# Substitutions in an antibody Fv against a Bacillota recombinase

The target was a resolvase/invertase-type recombinase catalytic domain-containing protein from Bacillota.

Target sequence: MRRKKKTIECIEYLSVSAPLDKVDRLEDKQSKYIHEYVKNKEYMIVGTERRHGFSQNDVDRQWHQIVDKIKKKQVDGVIVANMSVITDNLIDAFVKIAQVQAAGGIIVTVDDGRLAMQLRGF

Starting Fv, with heavy (HC) and light (LC) chains each numbered sequentially: VH: QVQLVQSGAEVKKPGASVKVSCKAFGYTDTYVYIHWVRQAPGQGLEWVGWIYMLSGQTNYAQKFQGRVTMTRDTSISTAYMELSRLRSDDTAVYYCARQKPGTDYFDIWGQGTMVTVSS VL: DIQMTQSPSSVSASVGDRVTIACRASESISSNLNWYQQRPGKAPQLLIYAASGLHSGVPSRFSGSGSGTDFTLTINSLQPEDFATYYCQQYYTKYWTFGGGTKLEIK

A model of the two together, with the target as the first chain:
Amino acid sequence: MRRKKKTIECIEYLSVSAPLDKVDRLEDKQSKYIHEYVKNKEYMIVGTERRHGFSQNDVDRQWHQIVDKIKKKQVDGVIVANMSVITDNLIDAFVKIAQVQAAGGIIVTVDDGRLAMQLRGF
Amino acid sequence: QVQLVQSGAEVKKPGASVKVSCKAFGYTDTYVYIHWVRQAPGQGLEWVGWIYMLSGQTNYAQKFQGRVTMTRDTSISTAYMELSRLRSDDTAVYYCARQKPGTDYFDIWGQGTMVTVSS
Amino acid sequence: DIQMTQSPSSVSASVGDRVTIACRASESISSNLNWYQQRPGKAPQLLIYAASGLHSGVPSRFSGSGSGTDFTLTINSLQPEDFATYYCQQYYTKYWTFGGGTKLEIK
Repeated sequence: MRRKKKTIECIEYLSVSAPLDKVDRLEDKQSKYIHEYVKNKEYMIVGTERRHGFSQNDVDRQWHQIVDKIKKKQVDGVIVANMSVITDNLIDAFVKIAQVQAAGGIIVTVDDGRLAMQLRGF
Repeated sequence: QVQLVQSGAEVKKPGASVKVSCKAFGYTDTYVYIHWVRQAPGQGLEWVGWIYMLSGQTNYAQKFQGRVTMTRDTSISTAYMELSRLRSDDTAVYYCARQKPGTDYFDIWGQGTMVTVSS
Repeated sequence: DIQMTQSPSSVSASVGDRVTIACRASESISSNLNWYQQRPGKAPQLLIYAASGLHSGVPSRFSGSGSGTDFTLTINSLQPEDFATYYCQQYYTKYWTFGGGTKLEIK
């Protein structure tokens, strides 16, 4: 008996810190890096979000929009090249990972693979 | 010069299938999505789906699930859309369009292929 | 699926006029909306991406605005080449959808 495999539908998130005249090329390169990683794996990229701007506020806003799509069950997760494209702050990186996981989603970095975070309570 | 060139017009009877091709010129990169969009005479645009040229993964509009099949041959930079069990309301111009990964729009369109379904 | 509703379905205007075309999504799509122009007998062409981003080579008389469910394309000082049909298109979900179109005709 053959069971149907379920793909994990993800948004890729592209963010580079670069002058505006280079952003398109560098985000294209980042997207190719992510797509090469997933091409023989269980992930399907069904959408793309790009920083478009330079500020951390833009990244934070877009991250919240991605988490909202996951909460609404419109996608299963998010893929990034690594967490440093999202934030330079380690605490903020853990918060962002936790937001995805709390929404019931999966977060993948190409550099580290599928992320899990150990939560310690009382 | 980058362009998408589609196969010629088709006339089909109801119940038949049609396969339209879309060949890329001026680039060979497989990191592109090829979308298909149709337009019935005098009507608006309707998205059919996409194929990712690198992996062959597909994503079809719910209306076309079970009737559309998208394939590709990367050795000739060509995408295909096959629509089965044709009916008269499938009469339309079928466009292919390129989306680069990391963008969310169509930057290049094919010239369109008229598919006429008549008894 | 997210339904996209354009209004008006057609508009008559003169060269030099300012025209505003509306697009409404059946649910919030953030700013994940494009505008396309289609001249008769031609394939569509991108005008606006991400609700407000002007595509390269598009005249500055075109502008887009909005987020959530309500979006607007504005054409300032219409030119003869602007008489065409305009489509909005959402990419918020994995199932992309177009609006029904707005035909801009010479008065």

All structures and outcomes below were computed predictions, and none was measured.

## The HC CDR3 loop

Step 1. HC P101T was set against the starting design, and its predicted binding was superior. Threonine lay against target His35, as proline had, while LC Asn32 lost a hydrogen bond to target Glu49. These contacts did not explain the gain, though removing the proline ring may have relaxed the loop. The substitution was kept.

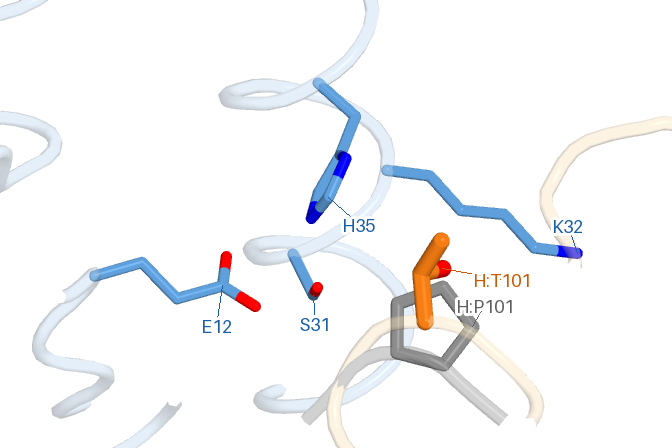
HC P101T is shown with the old side chain in gray, the new in orange, and target Glu12, Ser31, Lys32 and His35 in blue. The close-ups each come from a single predicted structure, whose polar contacts are dashed; the text goes by what most predictions agree on, which may be fewer bonds.

Step 2. Once HC D104N was introduced, the Fv became a much tighter binder in the prediction. Aspartate had only grazed target Thr48, whereas asparagine hydrogen-bonded to its backbone. An amide can donate a hydrogen bond to a backbone carbonyl and a carboxylate cannot, which plausibly explained the gain. HC Asn104 was carried forward with HC Thr101.

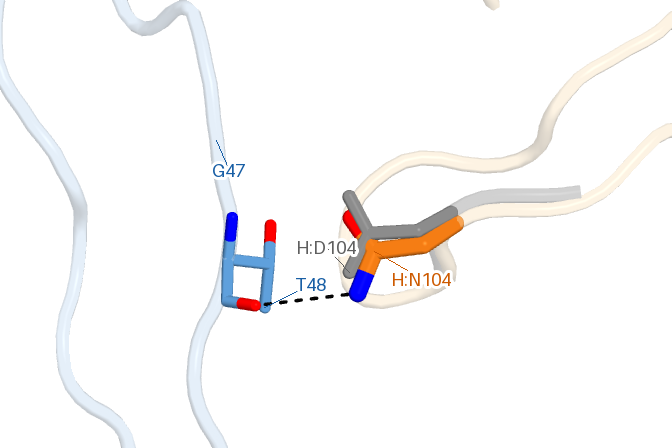
HC D104N is shown beside target Gly47 and Thr48.

## Around the target's His35 helix

Step 3. HC L54Y was expected to lower affinity relative to the best design so far. Leucine had rested on target His35 and Lys39; tyrosine kept Lys39 but touched Glu36 in place of His35. The larger ring probably fitted this helix surface less well, and leucine stayed.

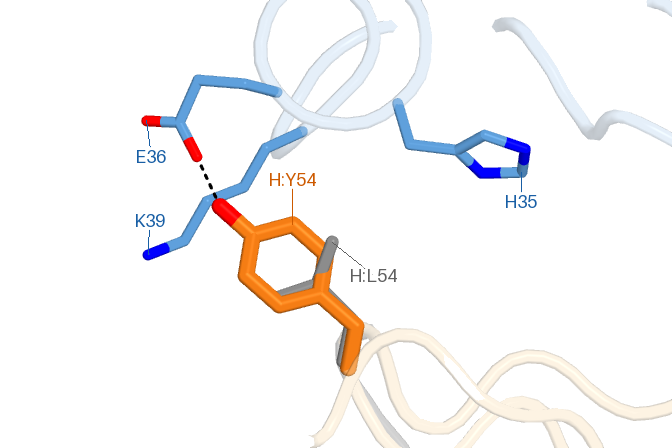
HC L54Y is shown with target His35, Glu36 and Lys39.

Step 4. HC Y31V was compared with the best design so far, and its modelled binding was inferior. Tyrosine had covered target Lys32 and His35 and hydrogen-bonded to Glu36. Valine reached only His35, which HC Leu54 no longer touched. The short side chain apparently could not replace the ring's surface and the hydroxyl's reach, so it was dropped.

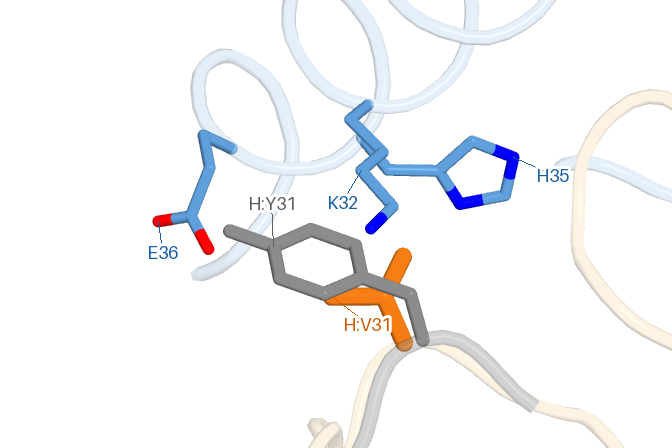
HC Y31V is shown with target Lys32, His35 and Glu36.

Step 5. With HC Y31A and HC G102V introduced together, the Fv became a far weaker predicted binder. Alanine retained only the contact with target Lys32. HC Gly102 had made backbone hydrogen bonds to target Ser31 and Arg50, whereas valine pressed against Glu27, Asp28 and Arg50.

Elsewhere, HC Asp29 came near the like charge of target Asp28, HC Tyr33 lost its contacts with target His35 and Ile45, and HC Tyr52 lost its hydrogen bond to His35. A new contact between HC Asn59 and target Met44 evidently did not compensate. The cost could not be divided between the substitutions, and neither was kept.

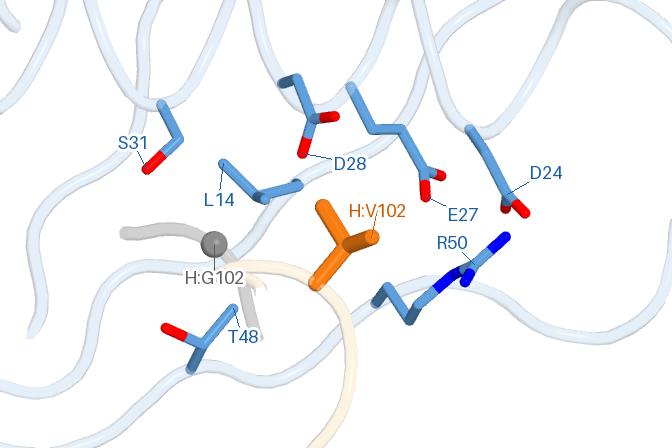
HC G102V is shown among target residues including Glu27, Asp28, Ser31 and Arg50.

Step 6. HC G102S was expected to leave affinity about intact. Glycine's backbone bonds gave way to packing and a hydrogen bond with target Asp28. HC Lys100 gained a salt bridge to that aspartate, and HC Thr101 bonded to target Ser31 and Thr48, while HC Tyr33 and HC Leu54 lost their packing against target His35. Gains and losses seemed to cancel, and glycine remained.

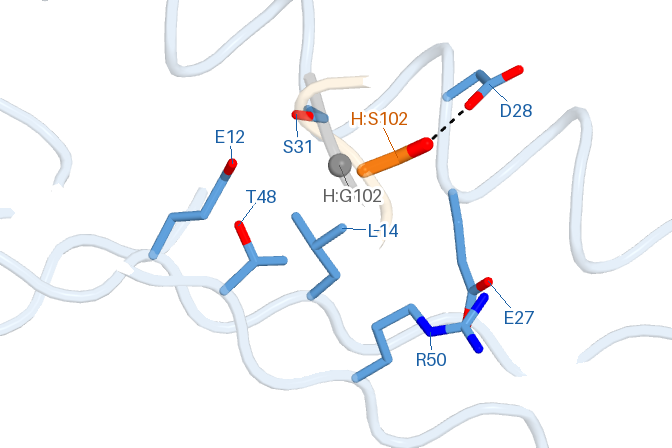
HC G102S is shown among target residues including Asp28, Ser31, Thr48 and Arg50.

Step 7. Set against the best design so far, HC T101V was indistinguishable in computed binding. Both of these similarly shaped residues lay on target His35, suggesting that the hydroxyl was dispensable. HC Tyr31 gained packing with target Glu36, and HC Leu54 slipped off His35. Threonine was retained.

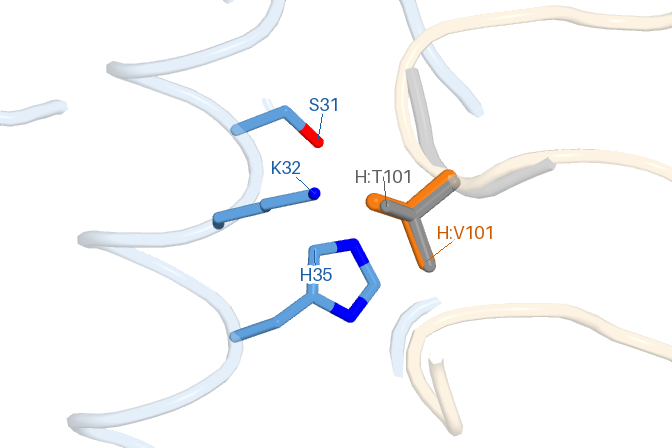
HC T101V is shown with target Ser31, Lys32 and His35.

Step 8. Once HC Y52K was introduced, predicted binding became far weaker. Tyrosine had both packed against target His35 and hydrogen-bonded to it. The variant could not be placed reliably on the target, so its contacts were unknown. A flexible, charged side chain may have been a poor partner for the histidine ring, and it was discarded.

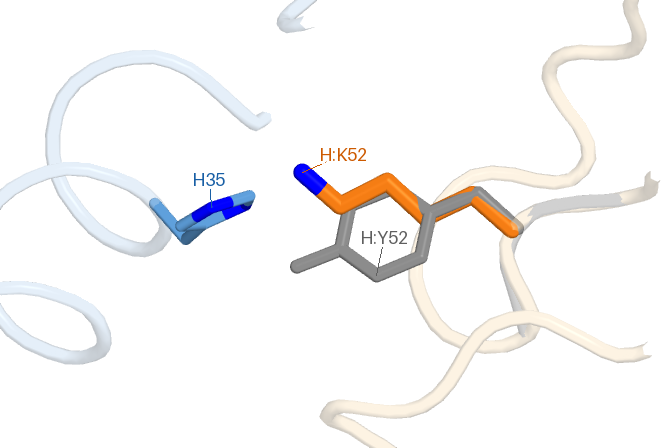
The HC Y52K variant is laid onto the earlier design's pose, beside target His35.

## HC CDR2 and the target's Lys39 to Met44 stretch

Step 9. HC Q57W was predicted to leave affinity essentially unchanged. Glutamine had hydrogen-bonded to the backbone of target Tyr43 and leaned on Met44. Tryptophan gave up the bond but covered both Thr7 and Met44 of the target, apparently an even trade. Glutamine stayed.

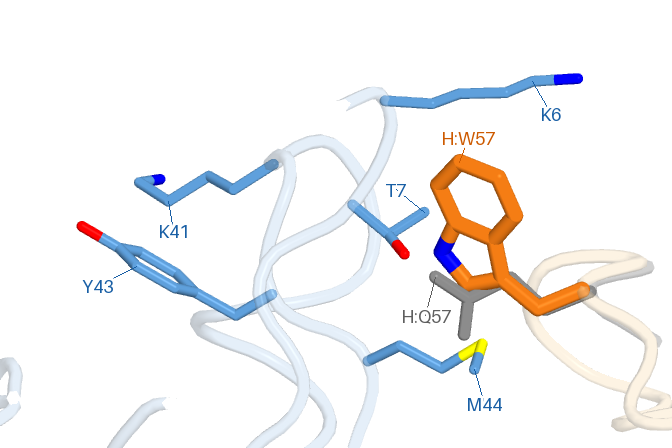
HC Q57W is shown near target residues including Thr7, Tyr43 and Met44.

Step 10. The variant pairing HC Y52L with HC S55N was set against the best design so far, and its predicted binding was superior. Leucine preserved the packing against target His35 without tyrosine's hydrogen bond, while HC Tyr33 switched from packing against that histidine to bonding with it. Serine had scarcely reached target Lys39; asparagine lay against it and hydrogen-bonded to its backbone. The longer, polar side chain may have supplied an extra anchor, but neither substitution was tested alone. Both were carried forward.

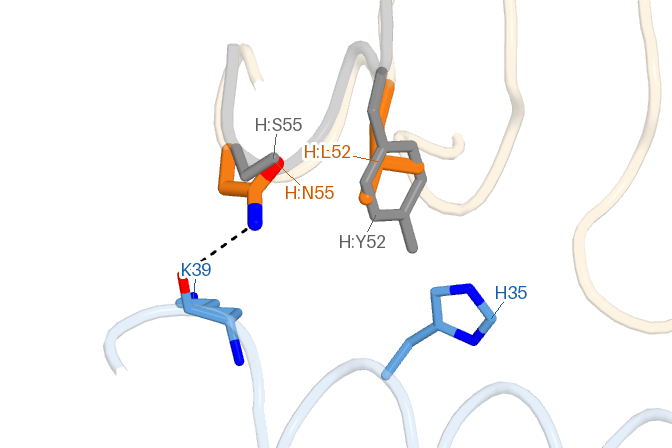
HC Y52L and HC S55N are shown with target His35 and Lys39.

## HC CDR1 and CDR3

Step 11. Once HC Y31D and HC T103L were introduced, the Fv became a far weaker binder in the model. It also sat differently on the target. Tyrosine's contacts with target Lys32, His35 and Glu36 were gone; aspartate instead formed a salt bridge with target Arg61 and packed and hydrogen-bonded with Gln65. HC Thr103 had only brushed target Thr48 and Arg50, whereas leucine met Lys69. Replacing a ring with a negative charge near Glu36 may have disfavored the original pose, though a role for the leucine could not be excluded. Both were dropped.

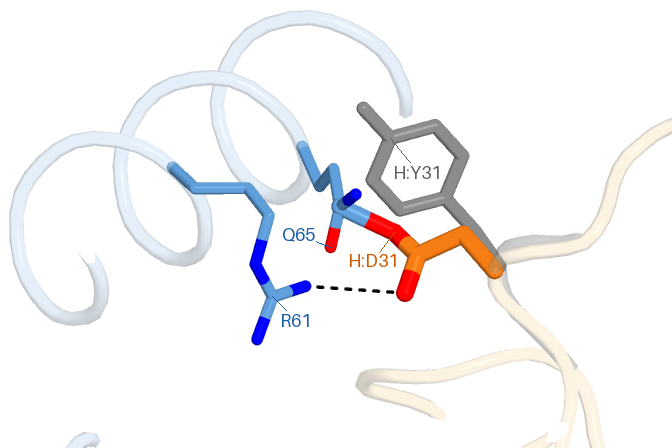
HC Y31D is shown with target Arg61 and Gln65, the old binder laid onto the new pose.

## HC CDR2 and the LC loops

Step 12. HC Q57N together with LC N32Q was expected to leave affinity about intact. The shorter HC side chain kept its contact with target Met44 but lost the bond to the Tyr43 backbone. The longer LC side chain kept the hydrogen bond to target Glu49, which LC Asn32 had by then regained, and added one to target Lys69. Neither substitution was adopted.

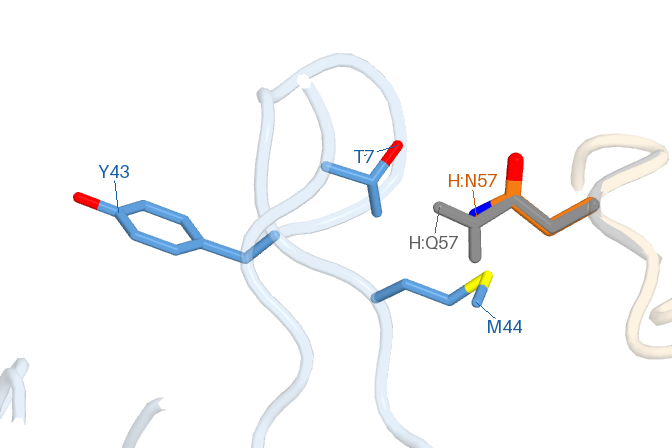
HC Q57N is shown with target Thr7, Tyr43 and Met44.

Step 13. HC Q57N alone was compared with the best design so far, and its computed binding was indistinguishable. Asparagine again touched target Met44 without bonding to Tyr43, and HC Tyr33 lost its bond to the backbone of target Ile45. This suggested that the Tyr43 bond mattered little, and that LC N32Q had added little in the previous step. HC Gln57 was retained.

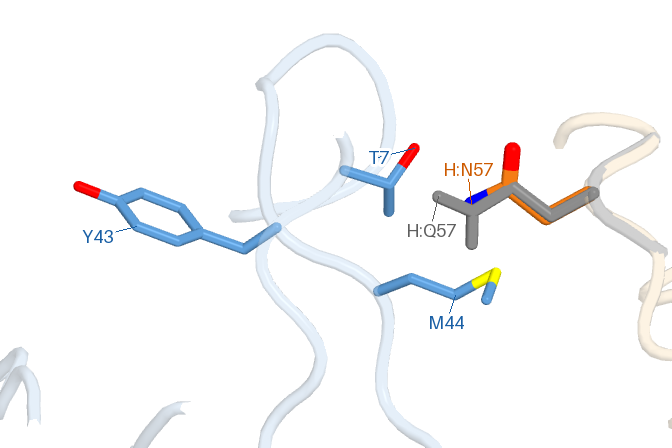
HC Q57N is drawn beside target Thr7, Tyr43 and Met44.

Step 14. With LC Y92F introduced, predicted binding became neither tighter nor weaker. Phenylalanine, like tyrosine, lay against target Lys69 and hydrogen-bonded to it through its own backbone. Neither contact required the hydroxyl, which probably explained the tolerance. Tyrosine stayed.

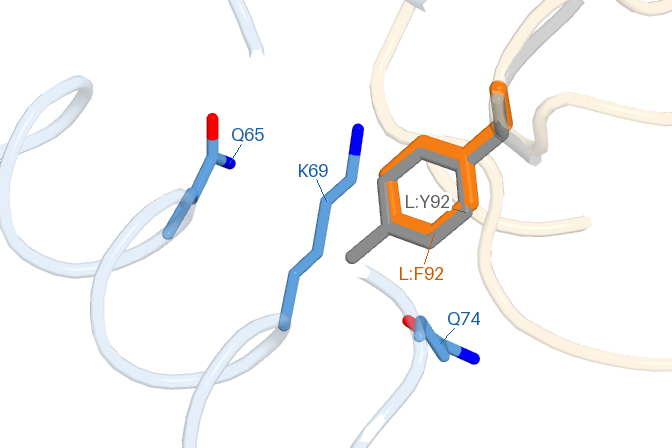
LC Y92F is shown with target Gln65, Lys69 and Gln74.

Step 15. HC Q57F was expected to leave affinity much as it was. Like tryptophan, phenylalanine exchanged the bond to target Tyr43 for packing against Thr7 while keeping Met44. The position seemed to accept rings and amides alike, and the substitution was not kept.

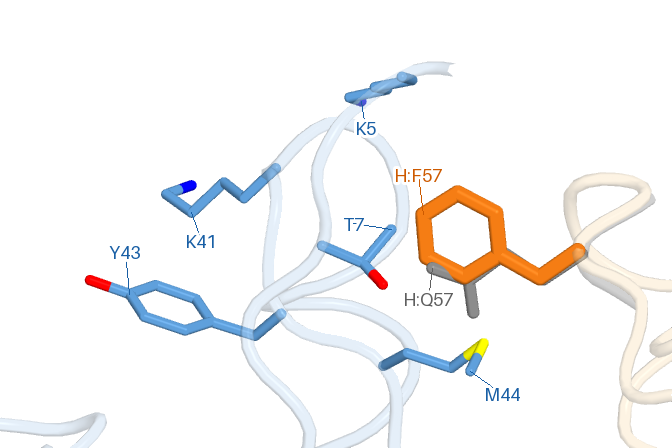
HC Q57F is shown near target residues including Thr7, Tyr43 and Met44.

Step 16. The HC L54I and LC S30E variant was set against the best design so far, and its modelled binding was indistinguishable. Isoleucine held target Lys39 but lost His35, while HC Tyr31 gained packing with target Glu36. Serine's hydrogen bond to target Gln65 became a packing contact, and the new glutamate sat near the like charge of target Glu49. The separate effects could have been small or offsetting. Neither substitution was adopted.

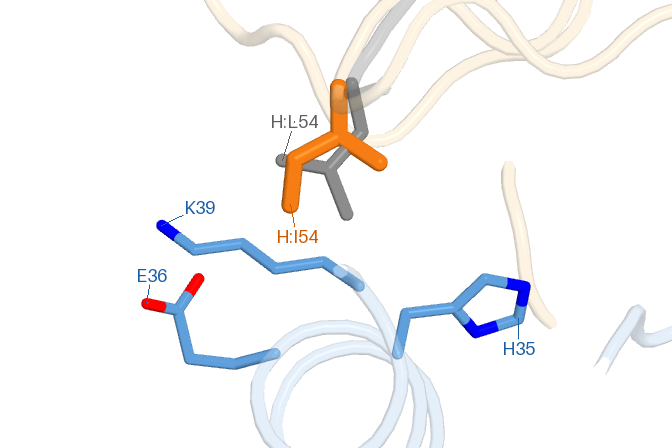
HC L54I is shown with target His35, Glu36 and Lys39.

## The whole interface

The best design overall came from step 10 and carried HC Y52L, S55N, P101T and D104N. It was predicted to bind far better than the start, and its interface was modelled with confidence.

Final sequence: VH: QVQLVQSGAEVKKPGASVKVSCKAFGYTDTYVYIHWVRQAPGQGLEWVGWILMLNGQTNYAQKFQGRVTMTRDTSISTAYMELSRLRSDDTAVYYCARQKTGTNYFDIWGQGTMVTVSS VL: DIQMTQSPSSVSASVGDRVTIACRASESISSNLNWYQQRPGKAPQLLIYAASGLHSGVPSRFSGSGSGTDFTLTINSLQPEDFATYYCQQYYTKYWTFGGGTKLEIK

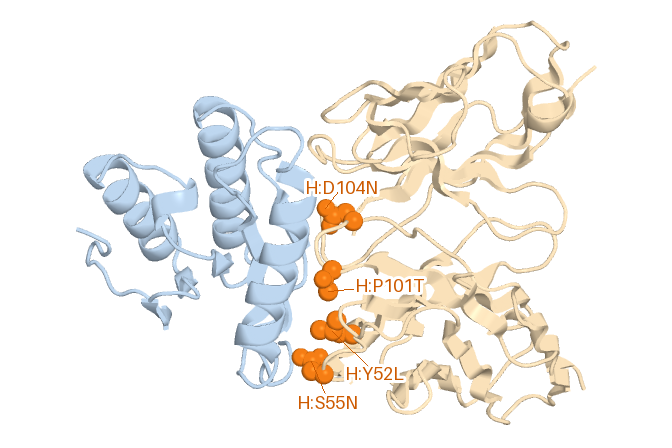
The final complex is shown with the target in pale blue, the binder in pale orange, and side chains that differ from the start as orange spheres.

The predictions favored aromatic and aliphatic packing around target His35: tyrosine at HC 31, which also reached target Lys32 and Glu36, leucine at HC 54, and threonine or valine at HC 101. They also favored neutral amides that bonded to the target's backbone, most clearly HC Asn104 at Thr48, and HC Asn55 at Lys39 when paired with HC Leu52. Salt bridges from HC Asp29 to target Lys32 and from LC Lys94 to target Glu9 were present but untested. HC 57 accepted amides or aromatics against target Met44, LC 92 accepted tyrosine or phenylalanine against target Lys69, and HC 102 accepted glycine or serine.

The predictions disfavored lysine at HC 52, tyrosine at HC 54, and every variant that replaced HC Tyr31, most strongly those that also put a larger hydrophobic residue at HC 102 or 103.